Scientist: The target is a DUF2249 domain-containing protein from Actinomycetes, possibly just one domain of it: MPHDLPLTEPGTHGCGCHDTGLPTLDARVIPGAIRHGAILGALSQVRPGAGMILVAPHDPLPLLAQVRETFGEGVEIGYVDREADLAAGDGVRVTLTKTHP

The starting nanobody, numbered sequentially along its chain, is: QVQLAETGGGLVQPGGARTLSCAASESITDFHVMGWYRQAPGKPRELVAEIILGRMTEYGDSLKGRFTISRDNAANTVNLQMNNLAPEDTALYYCNAVWATDDGPTHYWGQGTQVTVSS

This is the structural model for those sequences.
């Protein structure tokens, strides 16, 4: 299966509303042995002022600690809705935003 | 091993304020999450406030705005400032710390400190 990063909001026929979203990386389909490296690698390519959404199979606290160690204040970490995602058990959505220098 | 010690409980008049403190036997930066839970008689334990990765804060739905969680790195404590206290805030307040691996979280709990709000 290809492991390309999909765009999360492909163009749709509609009202002409501007609808820009962050690209999403679905880590649930990445083998565990390479998951952290793949995520950190993807994040390293995100431009300053831009961001991405990570979908993790579980609350990714160890990975997020690694992001903080690697990027410090250069990446802002957030959750879309941590309590809801944990309760649903169908992936935890995390926002990772590159800050401006 | 990991020990959490809560202080600051006691009797408070309605409308009053109080600061709870949690001292940890380890550096508070060693944990992924630190926070406060509470349990009133006959009710389940509920989240009050937590700090995730030393930065992100979450609050129980009814408590945001009245309660503020913070870290004091010099004292190695996690503190809960409680304002405008009401009788429904009467509970045993527990400090919680979380260390997580890819296999899941481990929770550590203090013994709790009682806060009683009386008329």
């Amino acid at each position: 299966m290809p492991h390309d990063l999909p765009l999360t909001e492909p163009g749709t026929h509609g009202c002409g509303c501007h609808d820009t979203g962050l690209p999403t990386l679905d880590a649930r389909v990445i083998p565990g042995a390479i998951r952290h490296g793949a995520i950190l690698g993807a994040l390293s390519q995100v431009r300053p002022g831009a961001g991405m959404i990570l979908v993790a199979p579980h609350d990714p606290l160890p990975l997020l600690a690694q992001v903080r160690e690697t990027f410090g204040e250069g990446v802002e970490i957030g959750y879309v809705d941590r309590e809801a995602d944990l309760a649903a058990g169908d992936g935890v959505r995390v926002t990772l935003t590159k800050t401006h220098p | 091993q990991v020990q959490l010690a809560e202080t600051g409980g006691g009797l408070v008049q309605p409308g009053g304020a109080r600061t709870l403190s949690c001292a940890a036997s380890e550096s508070i930066t060693d944990f992924h999450v630190m926070g406060w839970y509470r349990q009133a008689p006959g009710k389940p334990r509920e989240l009050v406030a937590e700090i995730i990765l030393g930065r992100m804060t979450e609050y129980g739905d009814s408590l945001k705005g009245r309660f503020t969680i913070s870290r004091d790195n010099a004292a190695n404590t996690v503190n809960l400032q409680m304002n405008n206290l009401a009788p429904e805030d009467t509970a045993l307040y527990y400090c919680n710390a979380v260390w997580a691996t890819d296999d899941g979280p481990t929770h550590y709990w203090g013994q709790g400190t009682q806060v009683t709000v009386s008329s």

Colleague: The structures and binding effects here are all computed and would need confirming by experiment.

Scientist: The first step is L53P, in the binder's CDR2. What happens?

Colleague: It is predicted to diminish binding sharply. Leu53 rests against the target's helical Leu64 and Ala65, and with proline the binder finds no reliable placement. Proline probably lacks the reach, and it may also distort the loop.

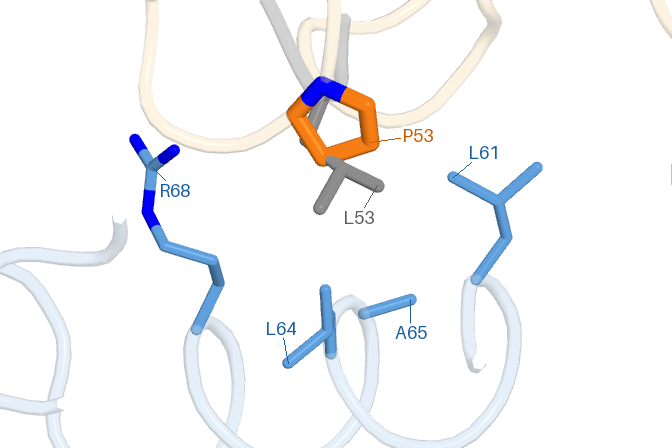
L53P laid onto the parent's pose, with the old side chain gray, the new one orange, and target Leu61, Leu64, Ala65 and Arg68 blue. In every panel, a dashed line is a polar contact in that particular model; the text follows the consensus of the predictions, so the two can differ.

Scientist: And L53T?

Colleague: That is computed to be strongly unfavorable, again without a dependable complex. Threonine is shorter and partly polar, so it likely covers that nonpolar patch poorly. Leu53 stays.

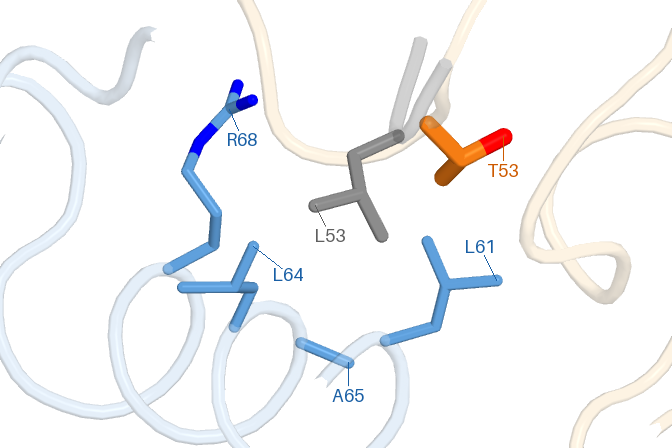
L53T laid onto the parent's pose, near target Leu64 and Ala65.

Scientist: What about E50D, also in CDR2?

Colleague: This swap is predicted to boost binding and enters the parent sequence. Asp50 keeps the salt bridge Glu50 makes with target Arg82, and binder Glu58 gains one to the same arginine. The shorter acid may leave room for both to share that positive charge.

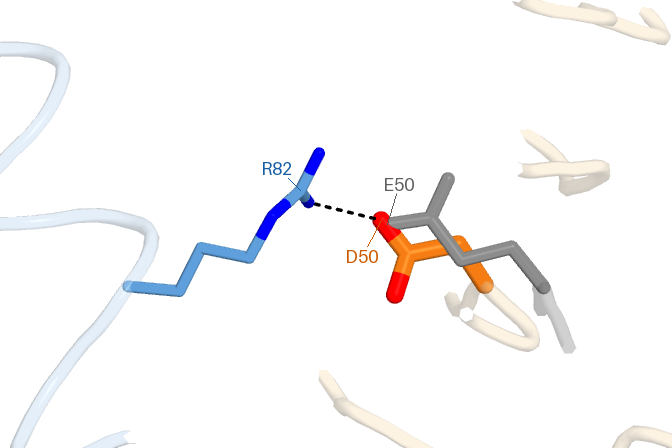
E50D beside target Arg82.

Scientist: How does E58P fare?

Colleague: It is computed to be highly unfavorable. Glu58 lies against target Arg82, pairs with its charge and hydrogen-bonds to the backbone of target Glu83. Proline makes no lasting contact, and binder Met56 also loses its packing on target Ile77 and Tyr79, suggesting wider disruption. A possible repulsion between binder Asp61 and Glu83 disappears, but evidently doesn't compensate.

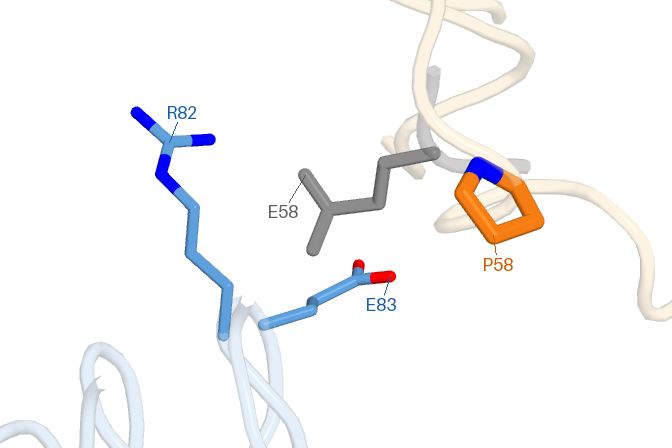
E58P with target Arg82 and Glu83.

Scientist: Suppose we pair CDR2 and CDR3 swaps, L53D/D102A?

Colleague: Predicted binding is greatly diminished, and the model cannot settle on a complex. In the parent sequence, Leu53 covers target Leu64 and Ala65 while its backbone hydrogen-bonds to target Arg68. Asp102 only grazes target His36 and Pro62. Charge on the nonpolar patch is the likelier problem, though this step cannot separate the swaps.

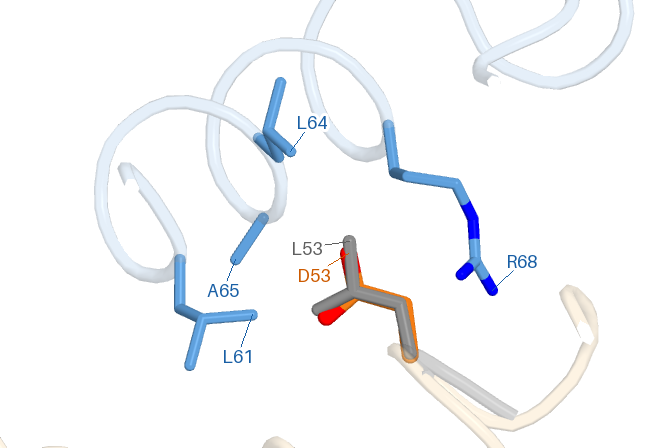
L53D laid onto the parent's pose, near target Leu64, Ala65 and Arg68.

Scientist: And I52P/V98F, in the same two loops?

Colleague: The pair is computed to be very unfavorable, leaving no trustworthy pose. Ile52 packs against target Tyr79 and Arg82, while Val98 just brushes target Leu61. Proline could disturb CDR2, or phenylalanine could crowd the interface.

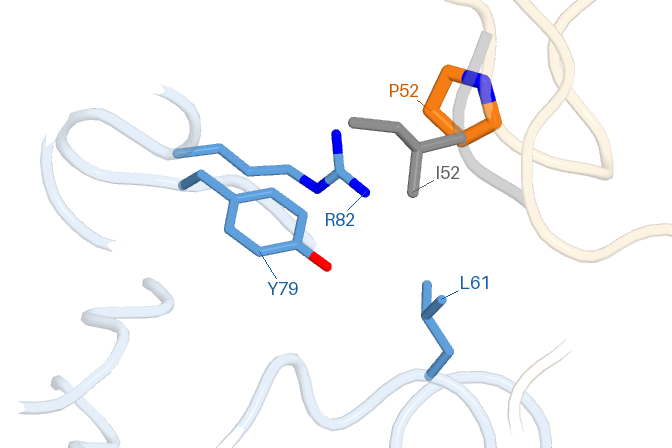
I52P laid onto the parent's pose, near target Leu61, Tyr79 and Arg82.

Scientist: What comes of V33I/P105E, in CDR1 and CDR3?

Colleague: Together they are predicted to boost binding, so both join the parent sequence. Ile33 sits on target Leu61 as valine does, and its extra carbon may fill the space better. Pro105 has no regular partner, while Glu105 lands near target Asp59, a like charge. The contacts offer no reason for that to help, and neither swap can be credited alone.

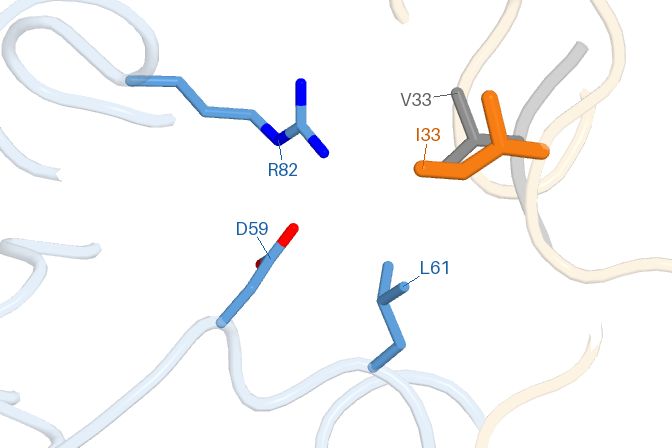
V33I with target Asp59, Leu61 and Arg82.

Scientist: What does A100S do in CDR3?

Colleague: It is computed to be unfavorable. Both alanine and serine touch target Leu61 and Pro62, so the difference is probably chemical: a hydroxyl is costly to bury against nonpolar side chains. Ala100 stays.

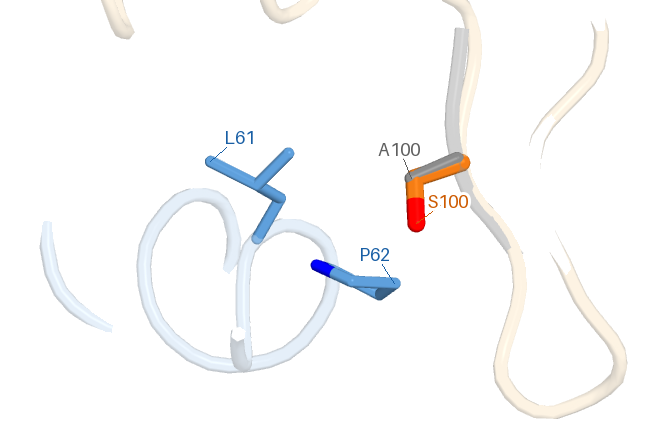
A100S against target Leu61 and Pro62.

Scientist: How about D50E/W99N?

Colleague: That is predicted to diminish binding. Either acid at binder position 50 forms a salt bridge with target Arg82, and neither Trp99 nor Asn99 holds a contact with the target. The contacts don't explain the loss. It fits the earlier preference for Asp50, but replacing the CDR3 tryptophan may also matter.

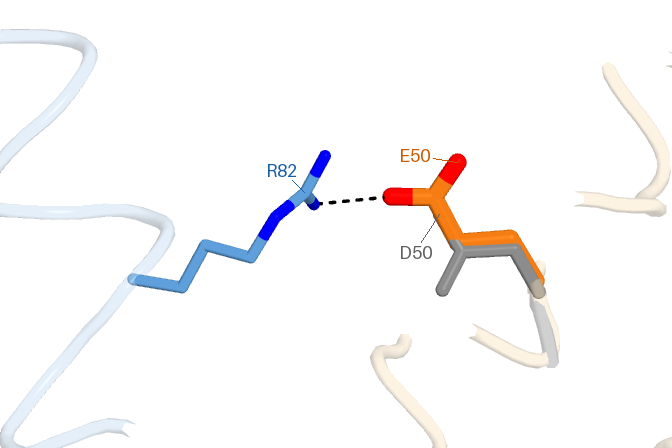
D50E beside target Arg82.

Scientist: And D102S?

Colleague: The swap is computed to be unfavorable. Asp102 lightly touches target His36 and Pro62, whereas serine keeps only the faint Pro62 contact. Losing an acid near the histidine may be the cost, though the evidence is thin.

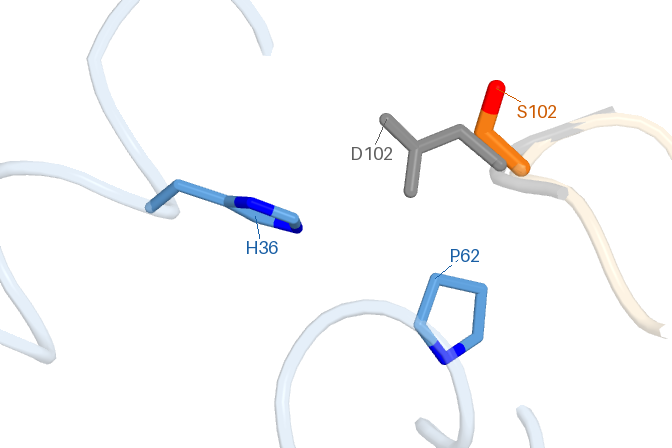
D102S near target His36 and Pro62.

Scientist: What if L53D is made alone?

Colleague: It is predicted to diminish binding severely. No convincing pose remains, so this swap is enough to undo the modelled complex without D102A. Even with target Arg68 nearby, a carboxylate seems a poor substitute for leucine on target Leu64 and Ala65.

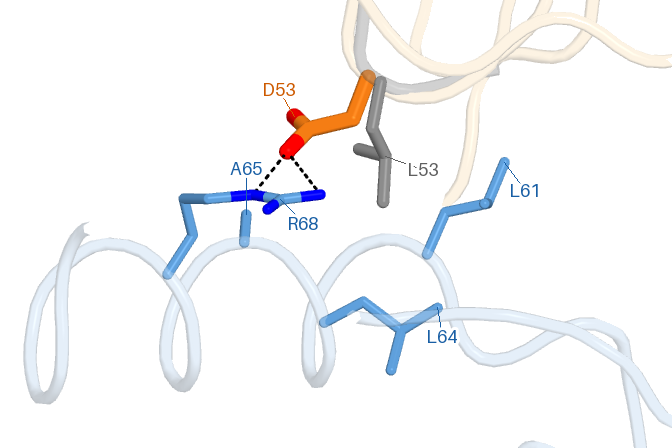
L53D with target Leu64, Ala65 and Arg68.

Scientist: What about reversing a CDR2 charge with R55E?

Colleague: This is computed to be favorable and becomes part of the parent sequence. Arg55 forms a salt bridge with target Glu73, but also presses against the positive target Arg68. Glu55 gives up Glu73 and pairs with Arg68 instead, and binder Glu58 gains packing on target Arg82. Turning repulsion into attraction apparently outweighs the lost bridge.

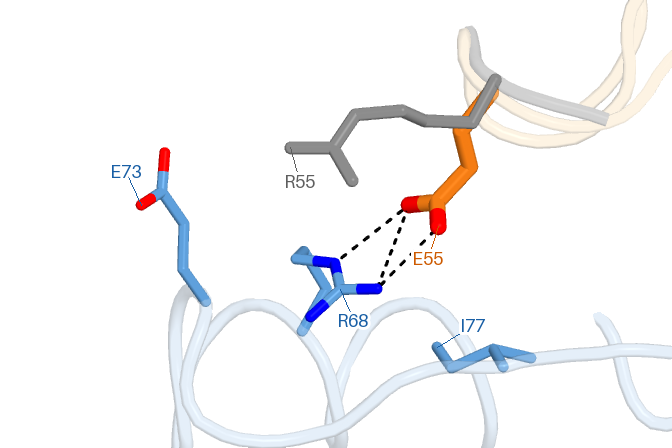
R55E with target Arg68, Glu73 and Ile77.

Scientist: And G104A, in CDR3?

Colleague: Predicted binding is essentially unchanged. Neither residue has a persistent contact with the target, so the added methyl probably has little to act on. The parent sequence keeps glycine.

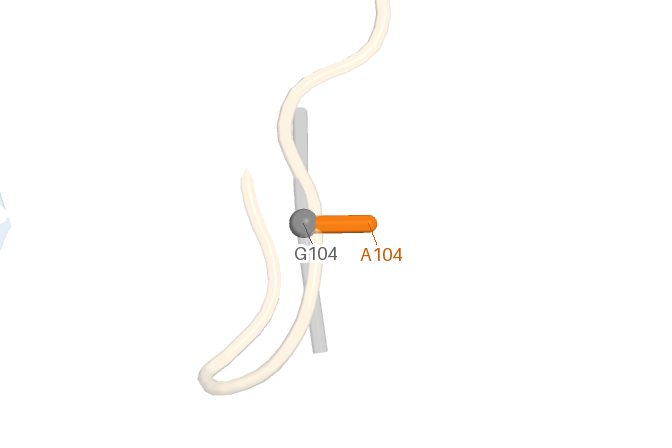
G104A, with no target residue close enough to be drawn.

Scientist: How does D50G/I52R turn out?

Colleague: It is computed to be strongly unfavorable, with no well-defined complex. Asp50 now only skims target Arg82, while Ile52 packs on that arginine and target Tyr79. Removing an acid and adding a positive charge beside Arg82 plausibly creates repulsion, although each swap's share is unknown.

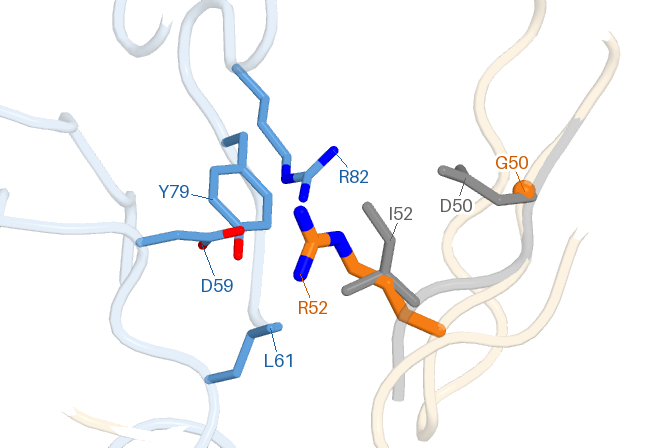
D50G/I52R laid onto the parent's pose, near target Tyr79 and Arg82.

Scientist: What does D102L give?

Colleague: It is predicted to diminish binding. In the current parent sequence, Asp102 hydrogen-bonds to target His36, and leucine can only lean against the ring. Together with the serine result, that suggests the histidine prefers an acidic partner.

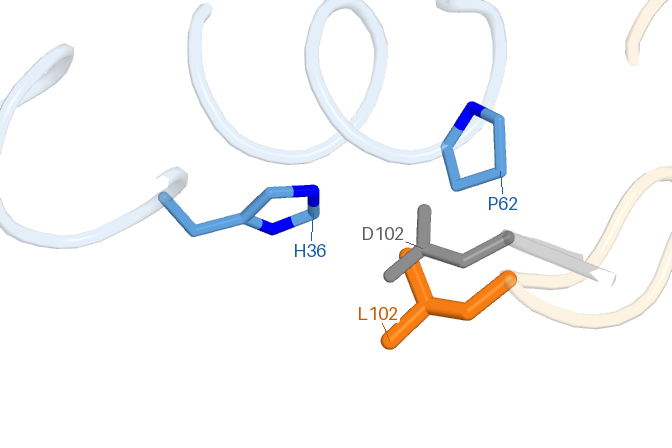
D102L near target His36 and Pro62.

Scientist: And H32F/L53I, across CDR1 and CDR2?

Colleague: This combination is computed to be highly unfavorable, and the binder's position becomes uncertain. His32 normally packs on target Leu61, and Leu53 on target Leu64 and Ala65. Both replacements are hydrophobic, so shape may be the issue: phenylalanine is larger than histidine, and isoleucine branches closer to the backbone than leucine. Either could be responsible.

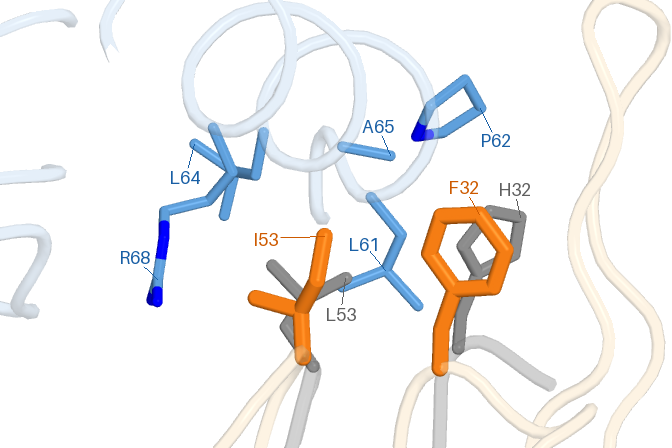
H32F/L53I with target Leu61, Pro62, Leu64, Ala65 and Arg68.

Scientist: What happens with I52M/E105Q?

Colleague: They are predicted to diminish binding greatly, with no credible pose. Gln105 would remove the like-charge pairing with target Asp59, which should be benign. Flexible methionine may fit target Tyr79 and Arg82 less snugly than isoleucine, but the swaps aren't tested separately.

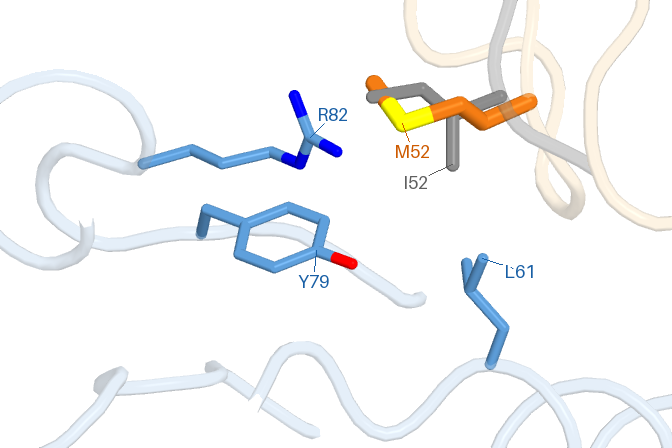
I52M near target Leu61, Tyr79 and Arg82.

Scientist: And H32V?

Colleague: It is computed to be very unfavorable. Val32 still touches target Leu61, but binder Ala100 loses its own contact with that leucine. The histidine ring may help hold CDR1 and CDR3 in place around it, so His32 stays.

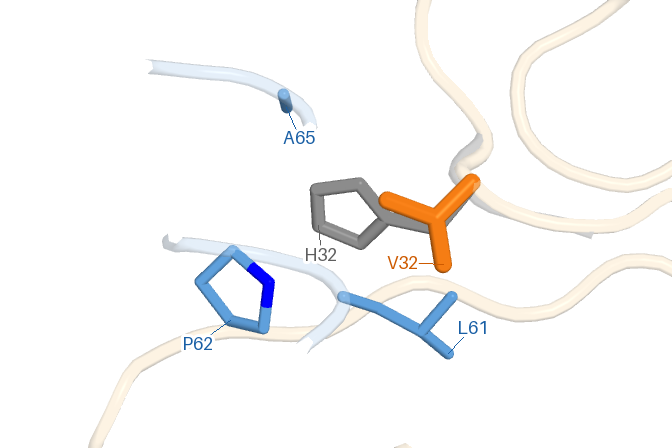
H32V with target Leu61, Pro62 and Ala65.

Scientist: Which design comes out best overall?

Colleague: The one carrying V33I/E50D/R55E/P105E. It has a confidently modelled interface and is predicted to bind far better than the starting nanobody: QVQLAETGGGLVQPGGARTLSCAASESITDFHIMGWYRQAPGKPRELVADIILGEMTEYGDSLKGRFTISRDNAANTVNLQMNNLAPEDTALYYCNAVWATDDGETHYWGQGTQVTVSS

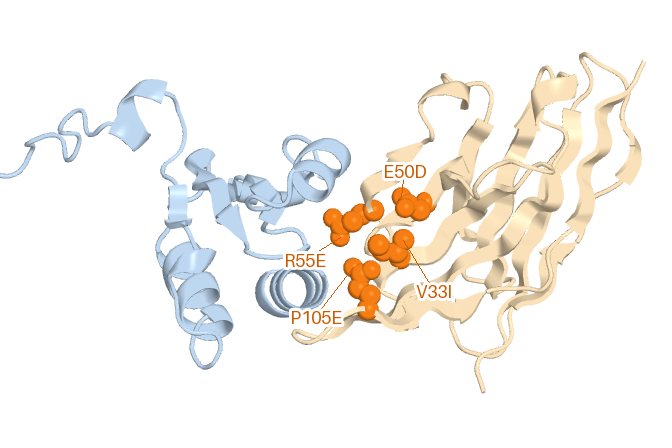
The final complex, with the target pale blue, the binder pale orange, and side chains that differ from the start as orange spheres.

Scientist: So what does this target want from a binder?

Colleague: The predictions favor closely fitted packing flanked by acids. Binder His32, Ile33 and a small, nonpolar Ala100 gather around target Leu61. Leu53 covers target Leu64 and Ala65, Ile52 meets target Tyr79 and Arg82, and Met56 lies on target Ile77 and Tyr79.

The target's arginines suit negative partners: Glu55 for Arg68, and Glu58 for Arg82, with the shorter Asp50 nearby. Target His36 is best served by binder Asp102. Binder Asp61 and Glu105 still sit near like charges, so acids aren't automatically useful everywhere.

The predictions argue against proline at the CDR2 contacts, polar side chains at binder positions 53 and 100, and positive charge facing either arginine. Even hydrophobic replacements at positions 32, 52 and 53 call for caution, since every variant altering one of them is computed to be strongly unfavorable.